User: I have a nanobody and its target, a bacterial DUF4286 family protein. How does the starting design sit?

Target: MSTVYEVDLDLDAAIAEDYLAWLREHVAEILALPGFVDAQIQAVRDPAPASDRVRLCVSYRLDGPASLEAYLRDHAPRLRAQGMERFGGRFSASRRVMDILPR

Starting nanobody: QVQLVESGGGSVQAGGSLRLSCAASGVTLSNYLMGWFRQAPGKQREFVAAIDWSSGSTYYADSVKGRFTITRDNAKNTMYLQMDSLKPEDTAVYYCNALNDDIGEKSYWYWGQGTQVTVSS

Computed backbone of the complex, before any changes:
Amino acid sequence: MSTVYEVDLDLDAAIAEDYLAWLREHVAEILALPGFVDAQIQAVRDPAPASDRVRLCVSYRLDGPASLEAYLRDHAPRLRAQGMERFGGRFSASRRVMDILPR
Amino acid sequence: QVQLVESGGGSVQAGGSLRLSCAASGVTLSNYLMGWFRQAPGKQREFVAAIDWSSGSTYYADSVKGRFTITRDNAKNTMYLQMDSLKPEDTAVYYCNALNDDIGEKSYWYWGQGTQVTVSS
Repeated sequence: MSTVYEVDLDLDAAIAEDYLAWLREHVAEILALPGFVDAQIQAVRDPAPASDRVRLCVSYRLDGPASLEAYLRDHAPRLRAQGMERFGGRFSASRRVMDILPR
Repeated sequence: QVQLVESGGGSVQAGGSLRLSCAASGVTLSNYLMGWFRQAPGKQREFVAAIDWSSGSTYYADSVKGRFTITRDNAKNTMYLQMDSLKPEDTAVYYCNALNDDIGEKSYWYWGQGTQVTVSS
């Protein structure tokens, strides 16, 4: 059963261009990990963010919840520390996990 | 509400040591990435070190690797930064920070008030 791991990002507009450039490389690194099938980077249009913010969403698709658990255990702390090092204090994130239901 | 309080700053000669503490209250840190940043006059705040509270994994800026050690005491809800072989360029206000990492919660950057570290030649 496919799993979706969604990261909703709220960025200081002043860093948004640099953050997005970094984010593309960050997502490519994550996609190389076991069980990651696909990812999309989306910009939030509605509700419109405040004028000094940019909202992005990254949706990762995985082959199942076991692969996500392994990622969260083995890789996520290191990768989150990269964001702290580069952009600490100038972004926030919220995360949710969903299953893809059959049609 | 989350409060972070730094202590342990002071003045030392180059080559000396200091130990900073960051006591957290109003929070269970189990899903937090805790860190130290510093800001010298006229410069941007820069990352120093971080620790993932649950795993204990540590991360350091290149400029402090081998000289600084970040640790945690879960029972005291306190993070530490041991700073050895201090150099004048380490002079800065040091800030403790915390970032929550929970699924379902919006992350937020909590900052302490800062503690001054001064390293004399």

Advisor: All structures and binding effects here are computed estimates that would need testing by experiment. Numbering is sequential along each chain, not by an antibody scheme.

The binder's Leu33 in CDR1, Asp52 and Tyr59 in CDR2, and framework residues Phe37 and Phe47 cover the target's helical stretch from Pro77 to Glu85. CDR3 runs along the target strand from Phe91 to Val97, hydrogen bonding to its backbone. This design is the first incumbent, the best so far, against which a new design is judged.

User: The first design changes leucine 33 to tryptophan and lysine 106 to arginine. Leu33 touches target Arg80, Ala81 and Met84, while Lys106 contacts Ser92 and forms a salt bridge with Asp10. Is it a stronger binder?

Advisor: Yes, it is predicted to be stronger and becomes the incumbent. Trp33 covers target Pro77, Ala81 and Met84. Arg106 pairs with target Asp8 and hydrogen bonds to Ser92 and Ser94, despite the like charge of Arg55 nearby. Both larger side chains may help, but their contributions cannot be separated.

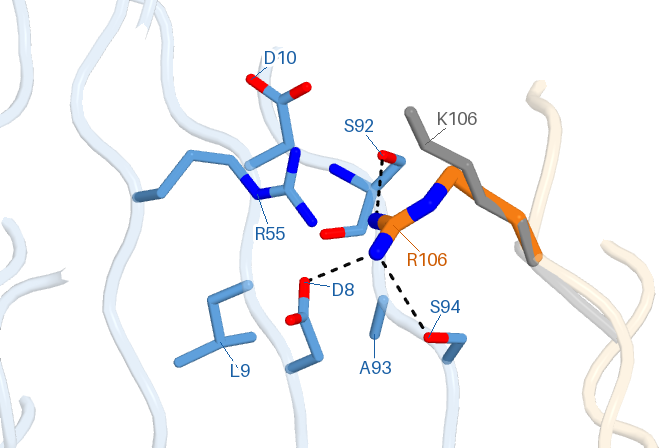
Lysine 106 to arginine near target Asp8, Asp10 and Ser92, with the old side chain gray, the new one orange and target residues blue. Only one of the repeated predictions is pictured each time, with dashes for its possible hydrogen bonds; some don't hold up in repeat predictions, and the text doesn't count them.

User: Next come tyrosine 59 to leucine and arginine 106 to lysine, altering those Arg106 contacts. Tyr59 lies against target Arg78 and Ala81 and hydrogen bonds to the Arg78 backbone. Does the binder hold on as well?

Advisor: No, its predicted hold is far weaker, so the incumbent stays. Leu59 reaches only target Ala81, and Lys106 returns to Asp10 and Ser92. Both positions give up hydrogen bonds and surface contact, so either could be responsible.

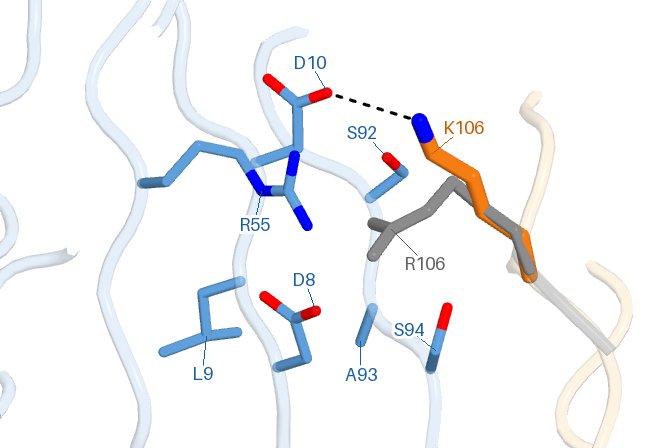
Arginine 106 to lysine, with target Asp8, Asp10, Ser92 and Ser94.

User: Would you expect isoleucine 103 to methionine to loosen the hold? In the incumbent, Ile103 touches only target Arg95.

Advisor: No, it is predicted to tighten it, and Met103 is carried forward. Methionine lies along target Arg95, Arg96 and Val97. Its longer, unbranched side chain probably follows the strand more easily.

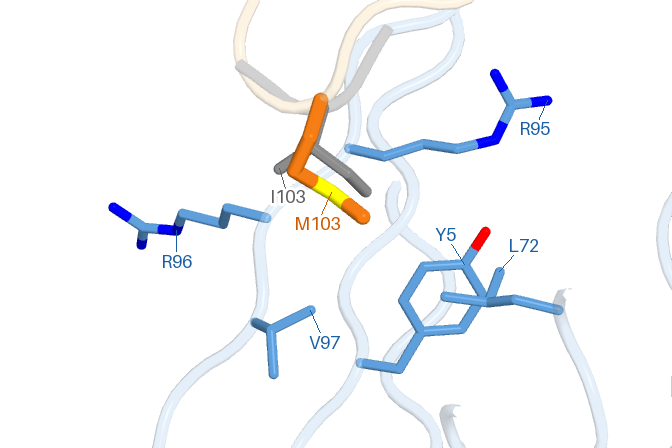
Isoleucine 103 to methionine, with target Arg95, Arg96 and Val97.

User: Take tyrosine 59 to valine with arginine 106 to isoleucine. Tyr59 now touches target Pro77 too, and Arg106 bonds to Asp8, Ser92 and Ser94. Is affinity gained or lost?

Advisor: Predicted affinity drops sharply, and both are discarded. Val59 retains only target Ala81, while Ile106 just grazes Ser92 through Ser94. These short, branched side chains seem unable to span the same surfaces.

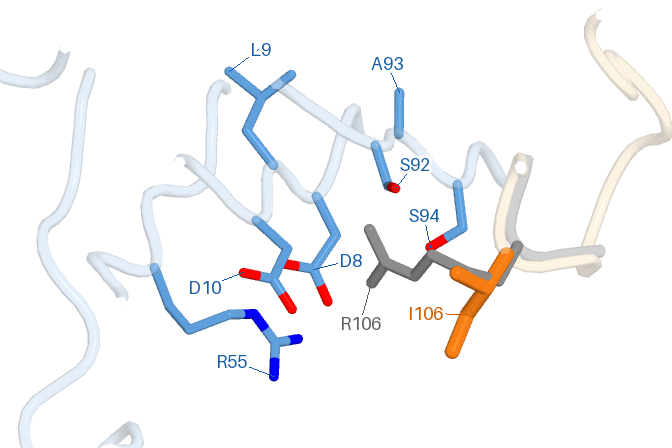
Arginine 106 to isoleucine, with target Asp8 and Ser92 through Ser94.

User: Does tyrosine 59 to leucine alone, at the contact with target Pro77, Arg78 and Ala81, make a stronger binder?

Advisor: No, a much weaker one in the predictions. Leu59 keeps target Ala81 but loses Pro77 and Arg78, including the hydrogen bond. This isolates the position and suggests that hydrophobicity cannot replace the reach of tyrosine's ring.

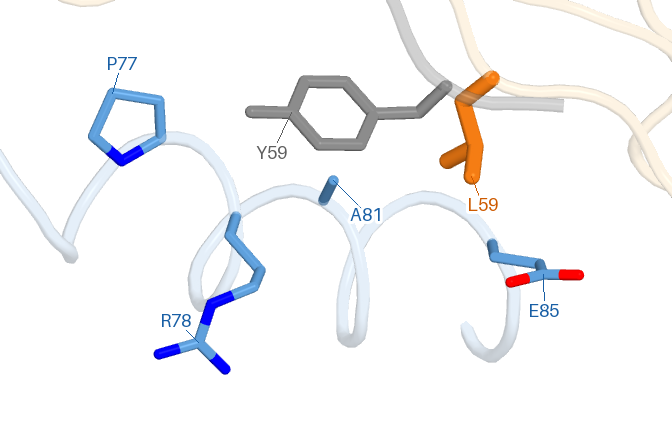
Tyrosine 59 to leucine, with target Pro77, Arg78 and Ala81.

User: Consider leucine 99 to tryptophan with glutamate 105 to glutamine. Leu99 rests on target Met84, and Glu105 only brushes Ala93 and Ser94. Is the hold as good as before?

Advisor: No, the modelled hold is far poorer, and the incumbent stands. Trp99 touches target Phe91 as well as Met84, while Gln105 stays peripheral. The contacts do not explain the loss, though the bulky ring may crowd the interface.

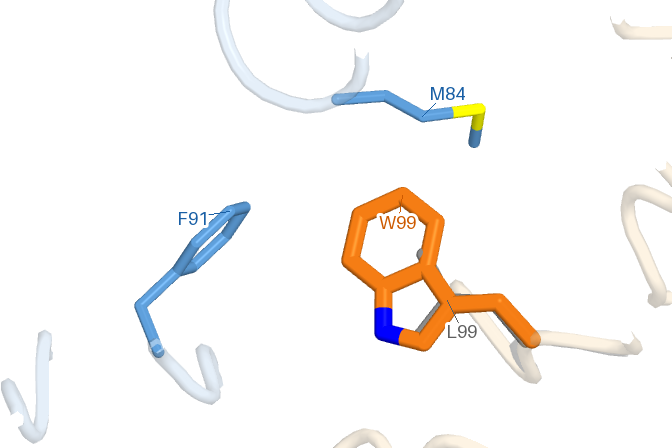
Leucine 99 to tryptophan, with target Met84 and Phe91.

User: What about tryptophan 33 to leucine with arginine 106 to lysine? Trp33 covers target Pro77, Ala81 and Met84, and Arg106 engages Asp8 and Ser92 through Ser94. Does the grip loosen?

Advisor: Yes, it is expected to loosen. Leu33 trades target Pro77 for Arg80, and Lys106 pairs with Asp10 without arginine's hydrogen bonds to the serines. The original pair of substitutions thus appears useful with Met103 present too, and it stays.

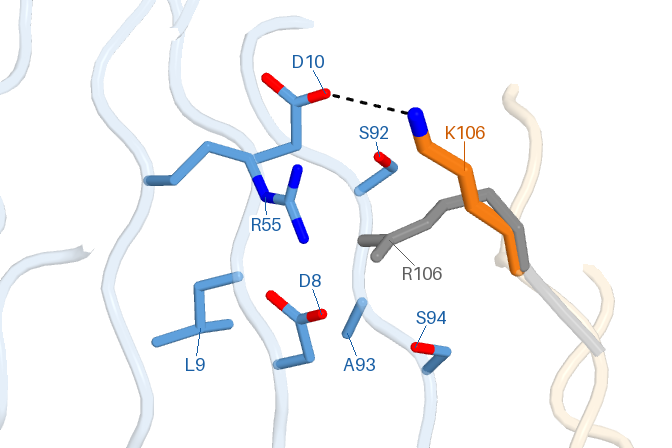
Arginine 106 to lysine, with target Asp8, Asp10 and Ser92 through Ser94.

User: Explain what happens to affinity with tyrosine 59 to leucine and leucine 99 to proline. Tyr59 meets target Pro77, Arg78 and Ala81, and Leu99 meets Met84.

Advisor: The design loses heavily in predicted affinity and is dropped. It has no reliable placement on the target, so new contacts cannot be described. Proline may distort the base of CDR3, but Leu59 is already costly alone.

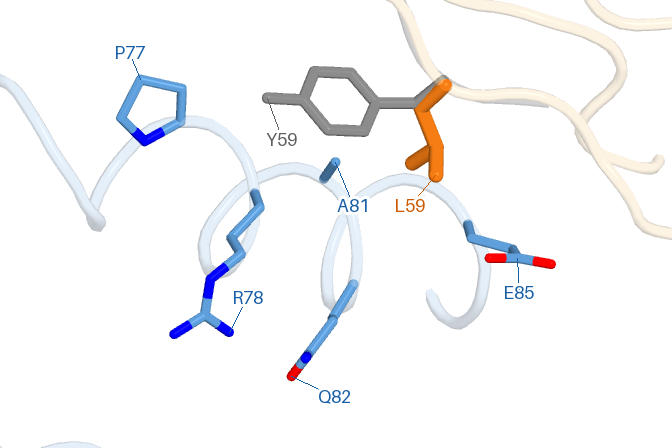
Tyrosine 59 to leucine, overlaid on the earlier design's pose, with target Pro77, Arg78 and Ala81.

User: Now pair tryptophan 33 to leucine with tyrosine 59 to leucine. Both rings touch target Pro77 and Ala81. Is this stronger than the incumbent?

Advisor: No, it is predicted to be weaker, and both rings stay. Leu33 touches target Arg80, Ala81 and Met84, and Leu59 touches Ala81 and Glu85. The loss is milder than with Leu59 alone, perhaps because the binder's Phe37, Asp52 and Asp101 regain contacts. Effects evidently need not add up.

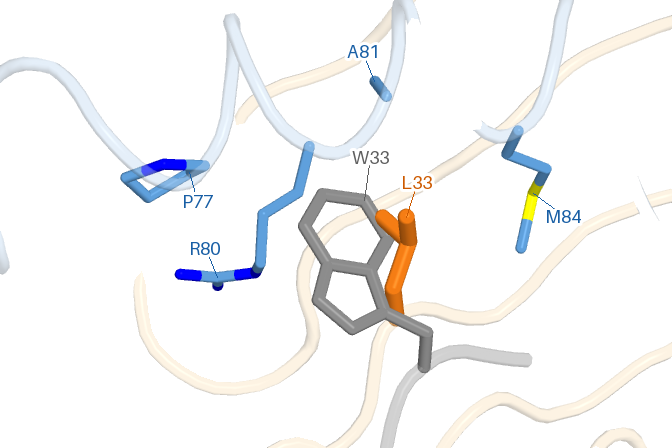
Tryptophan 33 to leucine, with target Pro77, Arg80, Ala81 and Met84.

User: Does the binder hold as well with methionine 103 to isoleucine and arginine 106 to lysine? Together the present residues span target Asp8 and Ser92 through Val97, apart from any looser contacts.

Advisor: No, it holds less well in the model, so neither is kept. Ile103 touches only target Arg95, and Lys106 shifts to Asp10 and Ser92. Reduced coverage of the strand is the likely cost, consistent with methionine's earlier benefit.

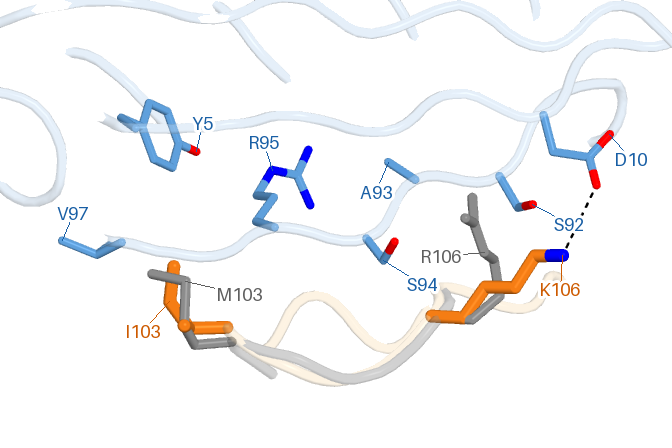
Methionine 103 to isoleucine and arginine 106 to lysine, with target Asp10, Ser92, Arg95 and Val97.

User: Would tryptophan 33 to tyrosine with arginine 106 to lysine loosen the hold? Trp33 sits on target Pro77, Ala81 and Met84, and Arg106 bonds to Asp8 and the serines.

Advisor: Yes, greatly, according to the prediction. Tyr33 hydrogen bonds to the target's Pro77 backbone and touches Arg80 and Met84 but loses Ala81, while Lys106 again pairs with Asp10. The loss exceeds that of Leu33 with Lys106, suggesting that tyrosine suits this spot poorly despite its new hydrogen bond.

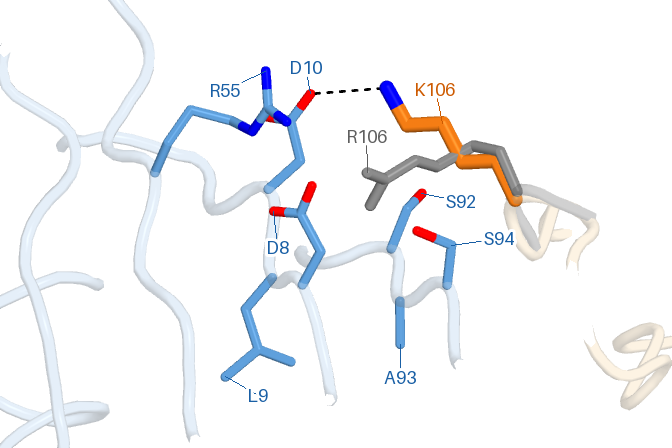
Arginine 106 to lysine, with target Asp8, Asp10, Ser92 and Ser94.

User: Does arginine 106 to glutamate gain or lose affinity? Arg106 lies by both acidic Asp8 and basic Arg55 on the target.

Advisor: It loses predicted affinity, and arginine stays. Glu106 still hydrogen bonds to target Ser92, but gives up Asp8, Ala93 and Ser94 and brings a negative charge near Asp10. Repulsion and reduced contact probably both contribute.

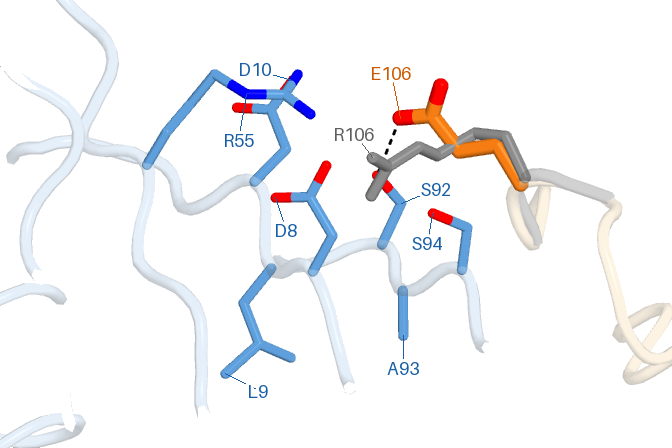
Arginine 106 to glutamate, with target Asp8, Asp10, Arg55 and Ser92.

User: Then there is aspartate 52 to leucine with glutamate 105 to arginine. Asp52 hardly reaches target Pro77, and Glu105 skims Ala93 and Ser94. Is it a stronger binder?

Advisor: Yes, it is computed to be stronger and becomes the incumbent. Leu52 settles against target Pro77, while Arg105 remains marginal. A nonpolar neighbor plausibly suits proline's ring, though the charge changes could also matter, and neither substitution is tested alone. The binder's Tyr59 loses its hydrogen bond here, so that bond seems dispensable.

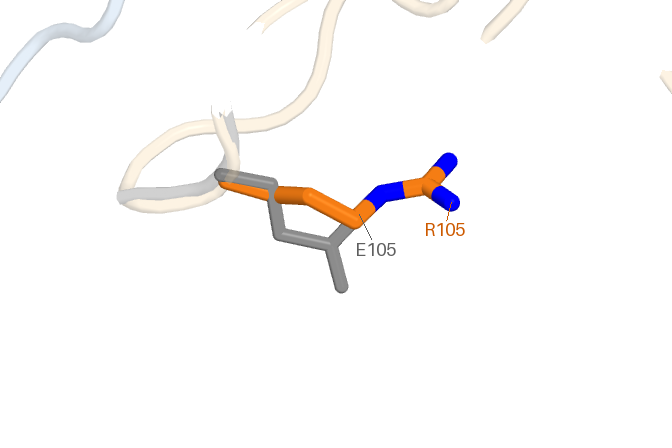
Glutamate 105 to arginine, with no target residue close enough to be drawn.

User: With tyrosine 59 to methionine, does the binder still hold as well? Tyr59 continues to lie against target Pro77, Arg78 and Ala81.

Advisor: No, the predicted hold is much weaker. Met59 touches only target Ala81, and the binder's Asp101 loses its salt bridge with target Arg95. Tyrosine stays, probably valuable for a broad ring that methionine, leucine and valine cannot imitate.

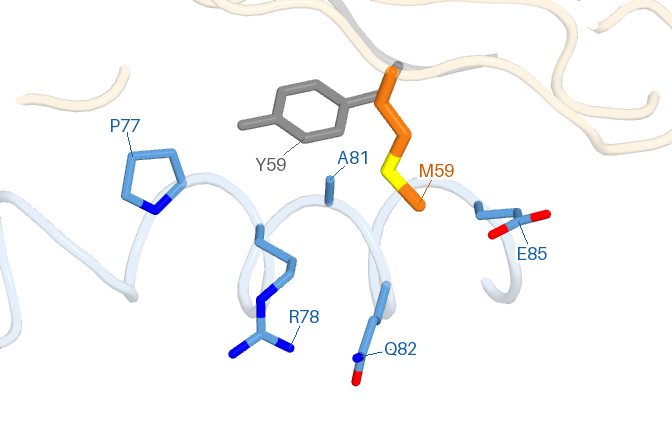
Tyrosine 59 to methionine, with target Pro77, Arg78 and Ala81.

User: Would you expect leucine 99 to phenylalanine, beside target Met84, to loosen the hold?

Advisor: Yes, the model has it loosening, so leucine remains. Phe99 adds target Phe91, as tryptophan does, but the binder's Tyr59 loses target Pro77. A larger ring may nudge the rest of the interface out of position.

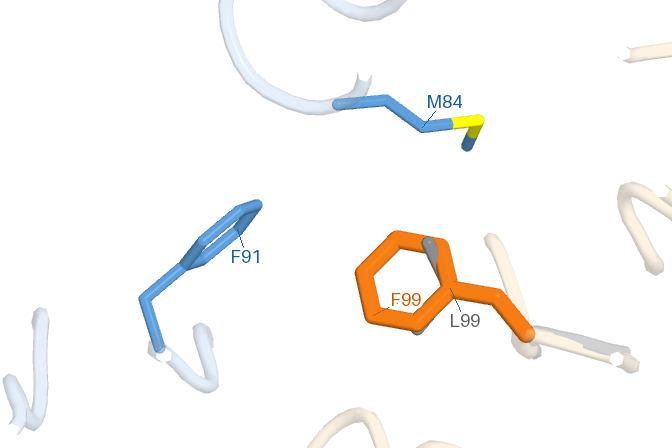
Leucine 99 to phenylalanine, with target Met84 and Phe91.

User: Explain the effect on affinity of glycine 104 to aspartate with arginine 106 to lysine. Gly104 hydrogen bonds backbone to backbone with target Arg95, and Arg106 engages Asp8 and Ser92 through Ser94.

Advisor: Computed affinity falls steeply, and both are rejected. Asp104 makes no lasting target contact, and Lys106 moves to Asp10 and Ser92. Glycine may permit a backbone shape needed to pair with the strand, although the lysine could share the blame.

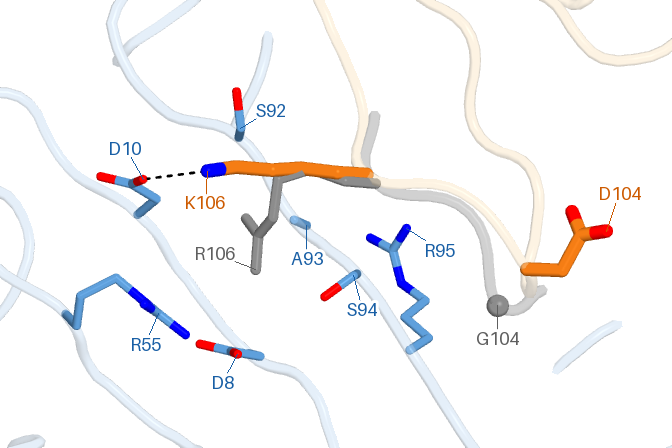
Glycine 104 to aspartate and arginine 106 to lysine, with target Asp10, Ser92 and Arg95.

User: Is arginine 106 to tryptophan stronger than the incumbent, where Arg106 has its salt bridge to target Asp8 and hydrogen bonds to Ser92 and Ser94?

Advisor: No, it is predicted to be about equivalent, so the incumbent stays. Trp106 spreads over target Asp8, Leu9, Asp10, Arg55 and Ser92 through Ser94. Broad contact apparently compensates for the lost polar bonds, so a positive charge does not seem essential.

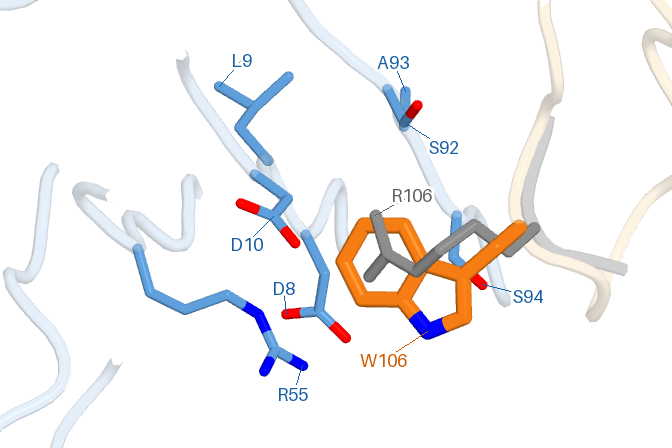
Arginine 106 to tryptophan, with target Asp8 through Asp10, Arg55 and Ser92 through Ser94.

User: Does the hold stay as good with serine 107 to arginine? Ser107 hydrogen bonds to the backbone of target Ala93, partly through its own backbone.

Advisor: No, the predicted hold is far worse, and the model finds no dependable binding position. Any reason is therefore tentative, but arginine probably does not fit where serine tucks against the strand.

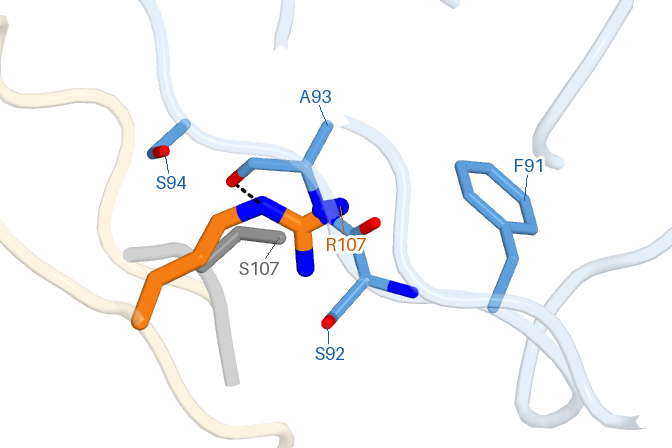
Serine 107 to arginine, with target Phe91 through Ser94.

User: Which design is best overall, and what does this target want?

Advisor: The best carries leucine 33 to tryptophan, aspartate 52 to leucine, isoleucine 103 to methionine, glutamate 105 to arginine and lysine 106 to arginine. It is predicted to bind far better than the start, with a confidently modelled interface.

Final nanobody: QVQLVESGGGSVQAGGSLRLSCAASGVTLSNYWMGWFRQAPGKQREFVAAILWSSGSTYYADSVKGRFTITRDNAKNTMYLQMDSLKPEDTAVYYCNALNDDMGRRSYWYWGQGTQVTVSS

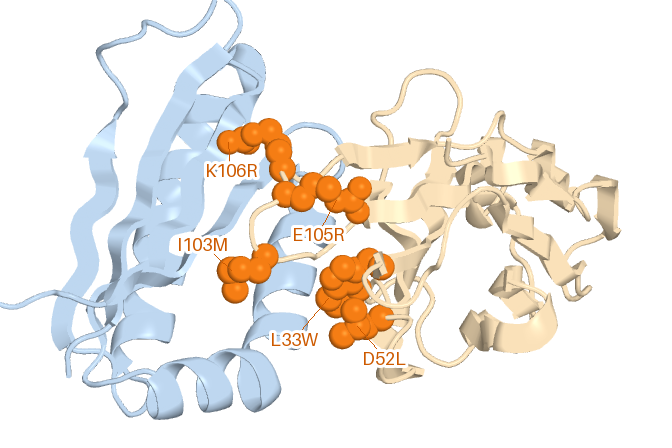
The final complex, with the target pale blue, the binder pale orange and side chains that differ from the start as orange spheres.

Over the target's helical stretch, the predictions favor the binder's Tyr59 ring across Pro77, Arg78 and Ala81, and a modestly sized Leu99 against Met84. They also favor Trp33 and Leu52 around target Pro77, though these improve the design only alongside other substitutions.

Along the target strand, they favor a long, flexible Met103, small Gly104 and Ser107 for backbone pairing, and a large, flat-ended arginine or tryptophan at 106 that reaches from target Asp8 to Ser94. The binder's Asp101, paired with target Arg80 and Arg95, and Trp109, covering target Met84, Gly88, Gly89 and Phe91, persist but are never varied.

The predictions argue against nonaromatic replacements at binder position 59, aromatic bulk at 99, a negative charge at 106 and a large side chain at 107. Tyrosine at 33, proline at 99, aspartate at 104 and lysine or isoleucine at 106 also look unfavorable, though only on the evidence of combined substitutions.